Researcher: The target is V-type ATP synthase subunit E from Euryarchaeota.

Target sequence: MEHITNQEASAANLVVKRQLLNTQKELLDQVYSAALSRIAELPEDFHRDTIKTLLSRARSEIPEGIVHCNRRDSELLSRILSSDTSLKGYTKGDPVEIEGGVIIESKDGELQLDYSYRTFLNGVWETGLKDASGILFR

Starting minibinder: MKVKDLSEKEIKEIYKEALNFFNEKMKKFLEEGDEESFEEFVNAAIMLFNFTLAIQSGSDKALQIYEELKNQ

A model of the two together, with the target as the first chain:
């Protein structure tokens, strides 16, 4: 075979581009995982201040309910709920397997807010990747 | 200056700068793929996470994070 047709050259280019995109996705996933892990390992002051912020936001949508966090933040959450009268509509629920943040559910179980670090980082990640989409999907 | 005093336009402009920084570090990491560019992009992702959280909560920490970004 002394020459390549345009279809064969186009097919080879598509294979190479797909492998490049897969490699880029794997590299970006490594950064995402490292970022989430490091956010989860930030000092206690960060998690306390963040949980306070998230609960303040949650009140506008679920004024009363059950708040779940991971085991690391369990005592922090207890202190926050007992020290802030604006949060007295909230009670602490069982621990959940999240890297950080809170899951808030209404008393009747009809509404749930996922304010976990993973869900928040997913939103940030999607926004960042959408803005760069012309760079990644060529 | 406080975050609550910023106009919607000013908030959008500041957020765009944070996104540009994130994308700059992403591009560098995808091009070079070394440990330094990996660490820079991880730190940019954490900064964007912290900045977005602060903006959404109206925290004055967002302005502090923005000033750090401008000095990069």
């Amino acid at each position: 075979m002394e020459h390549i047709t345009n279809q064969e050259a186009s097919a080879a280019n598509l294979v190479v581009k797909r492998q490049l995109l897969n490699t880029q996705k794997e590299l970006l996933d490594q950064v995402y995982s490292a970022a989430l892990s490091r956010i989860a390992e930030l000092p206690e002051d960060f998690h306390r201040d963040t949980i306070k912020t998230l609960l303040s936001r949650a009140r506008s949508e679920i004024p009363e309910g059950i708040v779940h966090c991971n085991r690391r933040d369990s005592e922090l959450l207890s202190r926050i709920l007992s020290s802030d009268t604006s949060l007295k509509g909230y009670t602490k629920g069982d621990p959940v397997e999240i890297e950080g943040g809170v899951i808030i559910e209404s008393k009747d179980g009809e509404l749930q807010l996922d304010y976990s670090y993973r869900t928040f980082l997913n939103g940030v990640w999607e926004t960042g990747l959408k803005d760069a989409s012309g760079i990644l999907f060529r | 200056m406080k975050v609550k005093d910023l106009s919607e336009k000013e908030i959008k402009e500041i957020y765009k700068e944070a996104l540009n920084f994130f994308n700059e570090k992403m591009k560098k990491f995808l091009e070079e793929g070394d440990e330094e560019s990996f660490e820079e992009f991880v730190n940019a992702a954490i900064m964007l996470f912290n900045f977005t959280l602060a903006i959404q909560s109206g925290s004055d920490k967002a302005l502090q994070i923005y000033e750090e970004l401008k000095n990069q």

All structures and changes in binding here are computed predictions, not laboratory measurements.

The first mutant is L48T, in the binder's second helix, where leucine rests against target V124. What happens?

Modeller: Affinity is expected to stay about the same, so the starting design remains the incumbent. Threonine still meets V124, which suggests a smaller side chain can serve that contact.

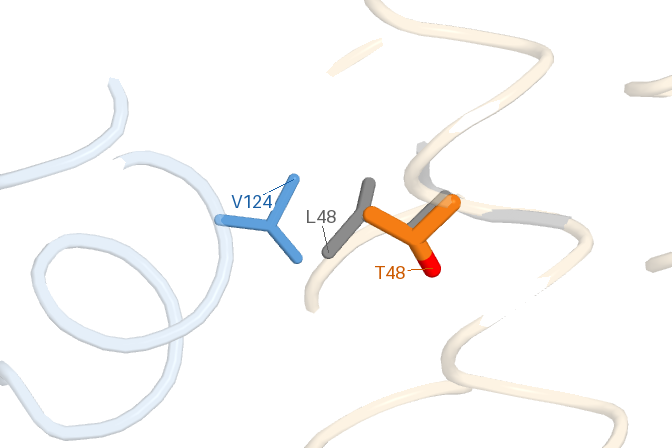
Binder L48T beside target V124, with the old side chain gray, the new one orange and target residues blue. In every panel, a dashed line is a polar contact in that particular model; the text goes by what most predictions agree on, which may be fewer bonds.

Researcher: What about M26L with L53E? The first-helix methionine touches target L28 and L129, and the second-helix leucine touches target T50 and F120.

Modeller: The pair is expected to reduce affinity sharply and is dropped. No reliable bound arrangement emerges. A negative charge may be unwelcome near target F120 and D49, but either substitution could be responsible.

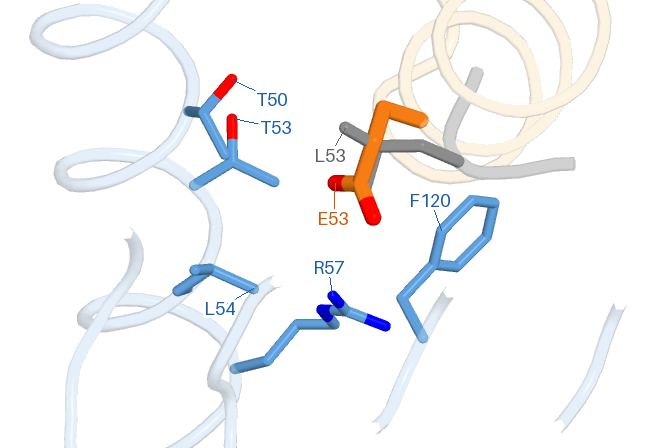
Binder L53E with target T50, T53, L54, R57 and F120.

Researcher: Next come L19G and I46K. Binder L19, in the first helix, lies against target T127, while second-helix I46 meets target A35, R38 and I39.

Modeller: These are expected to reduce affinity greatly, so neither is kept. The binder's placement becomes uncertain. Glycine may loosen the helix, and lysine would bring positive charge to a largely nonpolar patch beside target R38.

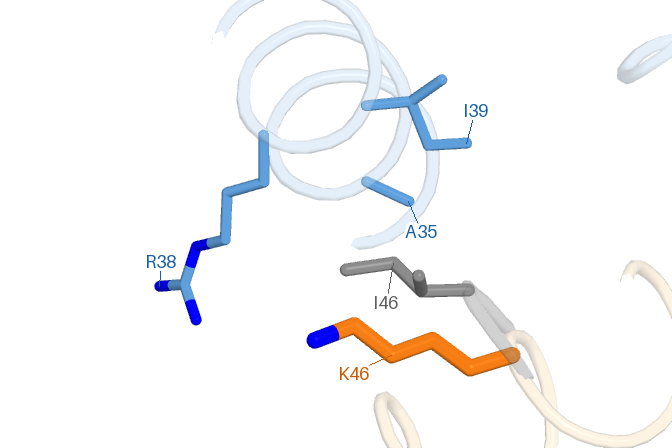
Binder I46K, overlaid on the earlier design's pose, with target A35, R38 and I39.

Researcher: And A45T with N50D, both in the second helix? The alanine contacts target W125, and the asparagine grazes target F46.

Modeller: Little change in affinity is expected, and the incumbent stays. Threonine keeps W125 and adds target A35, while aspartate still only brushes F46. Binder N23 gains target A132, but binder K61 loses its salt bridge to target D49, so the differences may cancel.

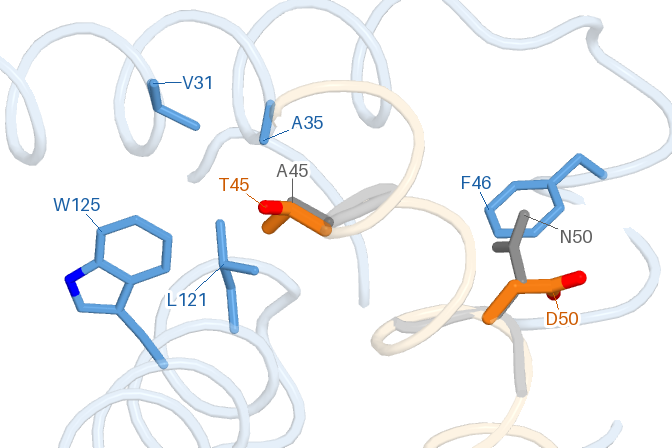
Binder A45T and N50D with target A35, F46, W125 and their neighbours.

Researcher: How do L19Y and L53R fare, replacing the leucine on target T127 and the one on target T50 and F120?

Modeller: They are expected to leave affinity much as it is, and are not adopted. Tyrosine reaches target T127 and G128, arginine only skims T50, and binder K61 loses its salt bridge. Leucine is apparently not essential at binder position 53, perhaps because a long, flexible arginine can turn its charge toward water.

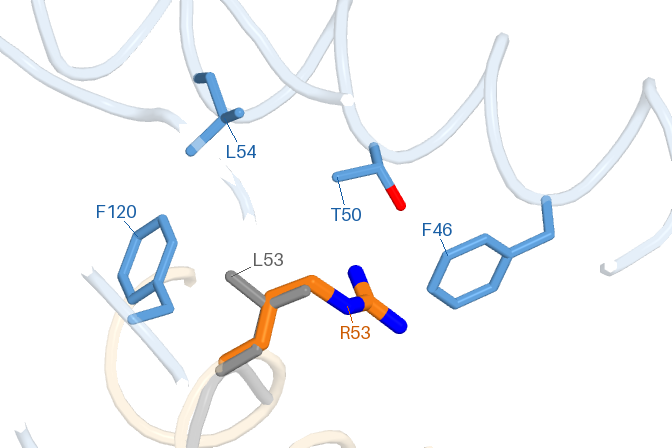
Binder L53R with target F46, T50, L54 and F120.

Researcher: Binder F22, in the first helix, sits against target W125 and G128. What does F22W do?

Modeller: Expected affinity hardly moves, so phenylalanine stays. Tryptophan keeps both contacts and reaches target L129, which binder M26 gives up. The larger ring seems simply to take over a neighbour's contact.

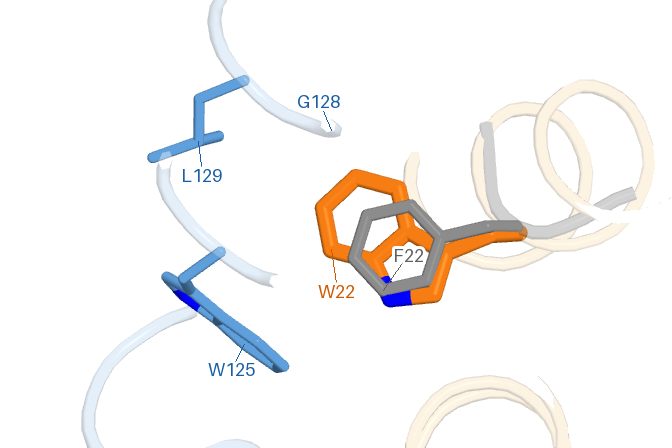
Binder F22W with target W125, G128 and L129.

Researcher: Suppose that same residue takes F22L, alongside F38W in the second helix, where phenylalanine covers target Q30, V31 and A34.

Modeller: That mutant is expected to reduce affinity and is set aside. The leucine finds no lasting contact, and the tryptophan loses A34. The binder shifts: its L19 gains target G128, but its L30 leaves target Q24 and L28, and its S57 leaves target T53. One or both phenylalanines probably help seat the helices.

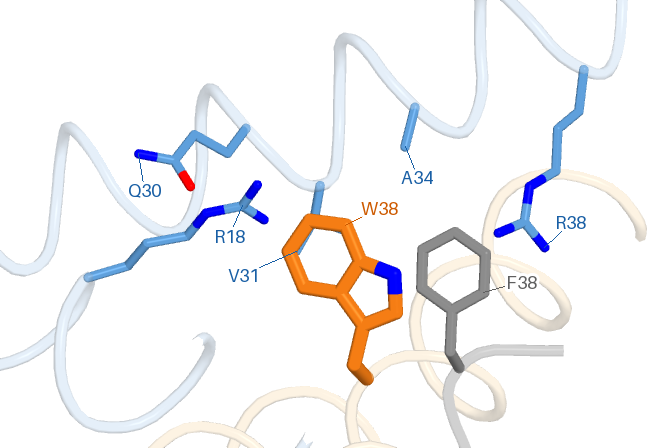
Binder F38W with target Q30, V31, A34 and nearby residues.

Researcher: What of Q56Y, near the end of the second helix? The glutamine hydrogen-bonds to target R57 and touches target F120.

Modeller: It is expected to enhance affinity, and this mutant becomes the incumbent. Tyrosine lies against target R57, Y115 and F120, with a backbone hydrogen bond to R57. Its broad ring plausibly suits this aromatic patch better than an amide does. Binder L19 also gains target D131, and a salt bridge from binder D60 to R57 appears as the one from binder K61 disappears.

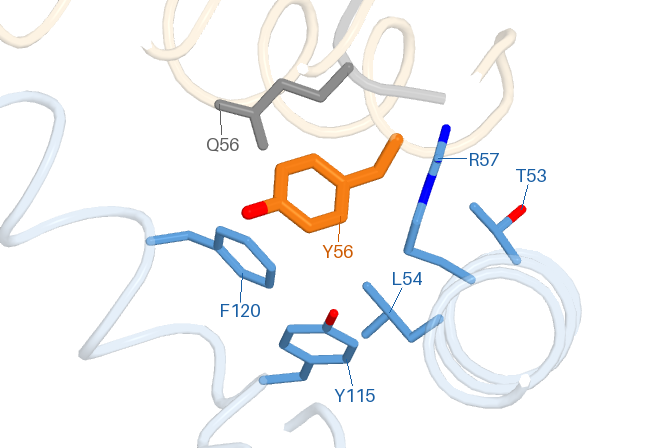
Binder Q56Y with target T53, L54, R57, Y115 and F120.

Researcher: On that background, what does L48F do to the leucine resting on target V124?

Modeller: No clear change in affinity is expected, so it is not retained. Phenylalanine spans target V124 and T127, binder Y15 also meets T127, and binder M26 reaches target A132. Added contacts evidently need not bring a predicted gain.

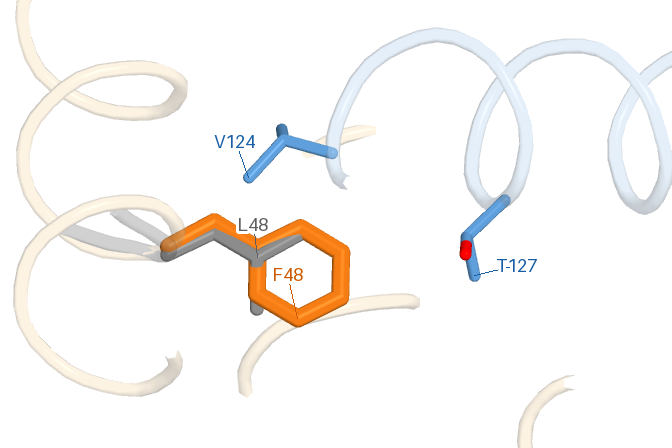
Binder L48F with target V124 and T127.

Researcher: And K27F, where the first-helix lysine leans on target I135?

Modeller: Affinity is expected to hold steady, and lysine remains. The ring touches target A132, I135 and L136, but this patch may be too peripheral for extra nonpolar surface to matter.

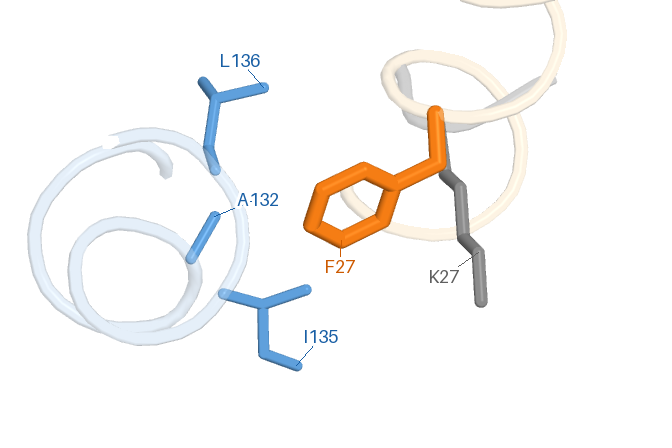
Binder K27F with target A132, I135 and L136.

Researcher: Next are F41L and L53D, in the second helix. The phenylalanine contacts target L28, V31 and W125, and the leucine now contacts target F46, T50 and F120.

Modeller: Together they are expected to reduce affinity severely, and both are discarded. The complex has no dependable predicted arrangement. Both mutants with an acid at binder position 53 fare badly while the arginine mutant holds level, hinting at repulsion from target D49. Neither acid appears alone, though, and losing the ring at binder position 41 could also matter.

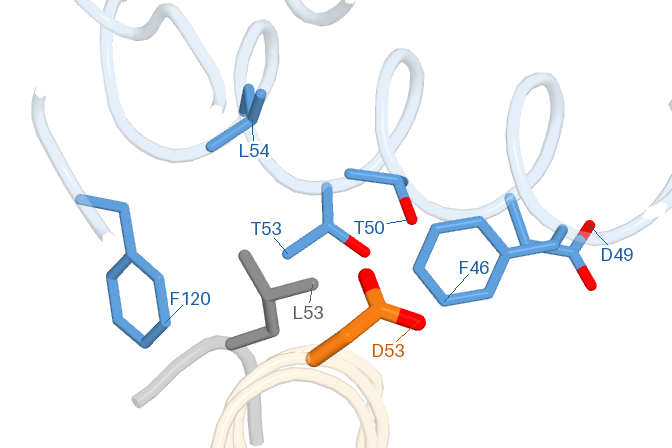
Binder L53D with target F46, D49, T50, F120 and their neighbours.

Researcher: What about N43S? This second-helix asparagine only brushes target R38.

Modeller: It is expected to leave affinity essentially unchanged, so the incumbent stands. Serine has no persistent target contact, while binder M26 picks up target A132. The asparagine probably contributes little.

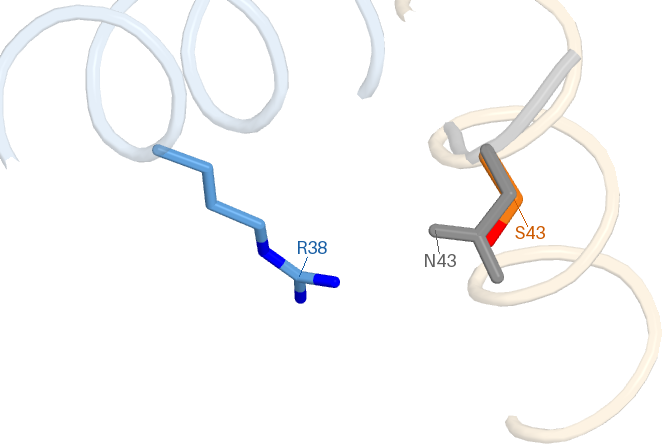
Binder N43S with target R38.

Researcher: How about F29L with Y56M? The first-helix phenylalanine covers target L27 and V31, and the tyrosine sits among target R57, Y115 and F120.

Modeller: This combination is expected to reduce affinity and is not carried forward. Leucine only grazes L27 and V31, whereas methionine keeps the tyrosine's partners. Binder M26 gains target A132, but binder L19, T52 and D60 lose target D131, F120 and R57, respectively. Removing either ring could loosen the fit.

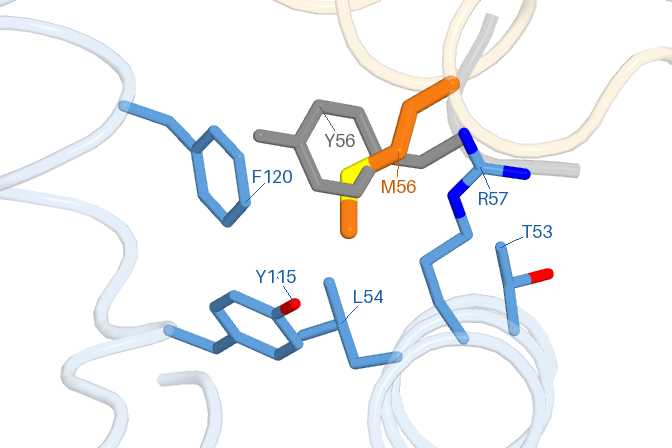
Binder Y56M with target T53, L54, R57, Y115 and F120.

Researcher: And V3I, in a binder loop with no stable contact to the target?

Modeller: Expected affinity is about the same, and valine stays. Isoleucine also lies off the interface, which likely explains the result, although binder M26 again reaches target A132.

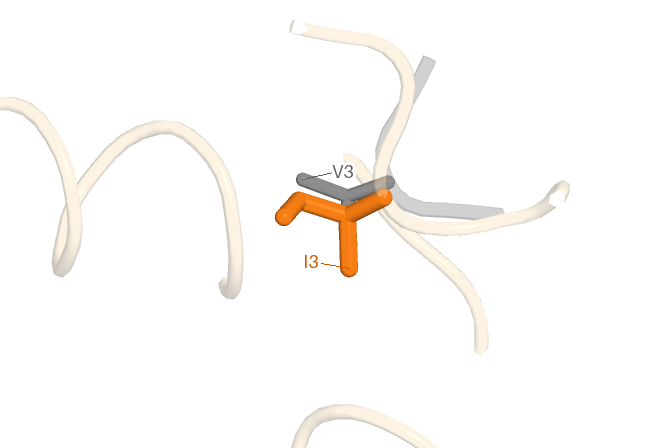
Binder V3I, with no target residue close enough to draw.

Researcher: What if L48F comes with K70R? The leucine touches target V124, and the third-helix lysine just reaches target T127 and K130.

Modeller: The pair is expected to enhance affinity, and both join Y56 in the incumbent. Phenylalanine again spans V124 and T127, while arginine makes no lasting target contact. Since L48F alone makes little difference, K70R seems to contribute, by itself or in combination, but the contacts do not explain how.

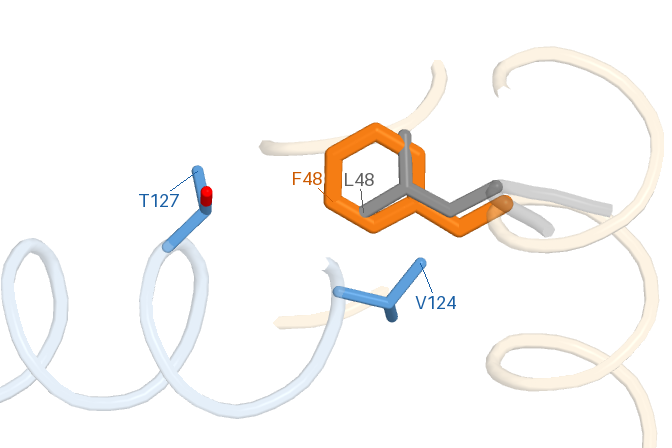
Binder L48F beside target V124 and T127.

Researcher: What does the reversion Y56Q do here? The tyrosine lies against target R57, Y115 and F120, and now hydrogen-bonds to both R57 and Y115.

Modeller: It is expected to reduce affinity greatly, so tyrosine stays. Glutamine retains only a hydrogen bond to R57. Binder K61 regains its salt bridge to target D49, but binder F22 loses target V124 and binder F48 loses target T127. The ring may therefore steady the interface well beyond its own patch.

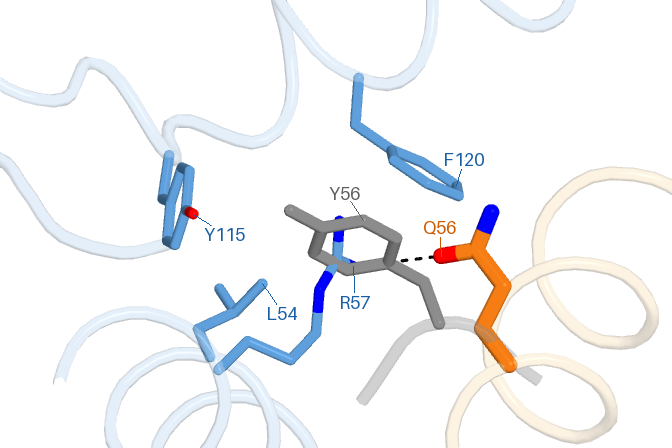
Binder Y56Q with target L54, R57, Y115 and F120.

Researcher: And Y15F, where the first-helix tyrosine lightly touches target T127?

Modeller: No real shift in affinity is expected, and the incumbent holds. Phenylalanine makes the same glancing contact, so the hydroxyl appears dispensable.

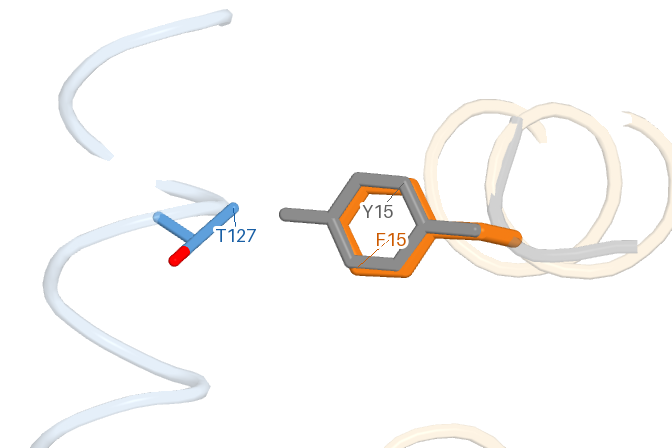
Binder Y15F with target T127.

Researcher: What about K16E, at a first-helix lysine with no regular target partner?

Modeller: Affinity is expected to remain similar, so lysine is kept. Glutamate finds no partner either, and the reversed charge probably faces solvent.

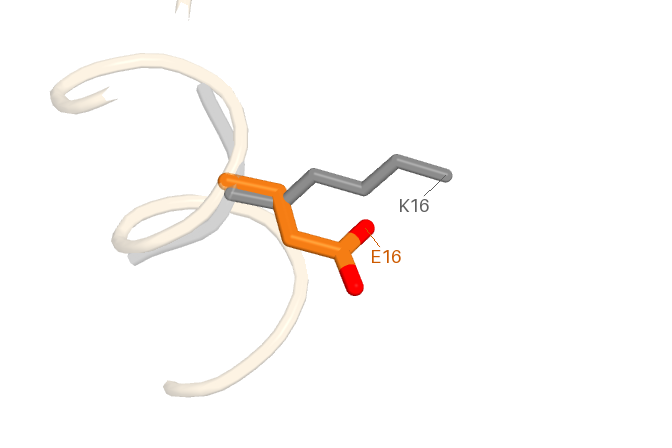
Binder K16E, with no target residue near enough to show.

Researcher: Which design comes out best overall?

Modeller: The one carrying L48F, Q56Y and K70R. Together they are expected to enhance affinity greatly over the start, and the interface is predicted with confidence.

Final sequence: MKVKDLSEKEIKEIYKEALNFFNEKMKKFLEEGDEESFEEFVNAAIMFFNFTLAIYSGSDKALQIYEELRNQ

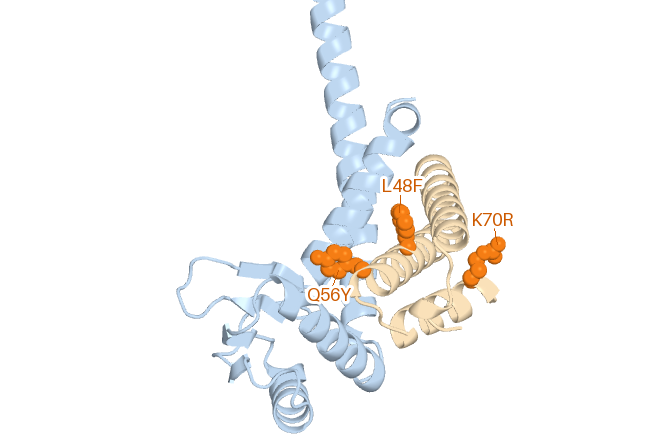
The whole final complex, with the target pale blue, the binder pale orange and the side chains from L48F, Q56Y and K70R as orange spheres.

Researcher: What does this target want from a binder?

Modeller: The predictions favor a broad nonpolar face on two helices. The clearest preference is tyrosine at binder position 56, combining ring packing and hydrogen bonds at the target's R57, Y115 and F120 patch. Binder F48 is favored in the company of R70.

Binder F22, F29, F38 and F41 lay rings across the surface around target V31 and W125, while binder F49 meets target I39, Y117, F120 and L121. Binder M26, L30, V42, I46 and L53 fill in with nonpolar side chains, and binder E39 pairs with target R38. Support for binder L30, E39, V42 and F49 comes from contacts alone.

The predictions argue against glutamine at binder position 56. More tentatively, because these substitutions come in pairs, they disfavor acids at 53, lysine at 46, glycine at 19, and leucine in place of the rings at 22, 29 and 41. Extra bulk at the rim, as at binder position 27, offers little predicted benefit by itself.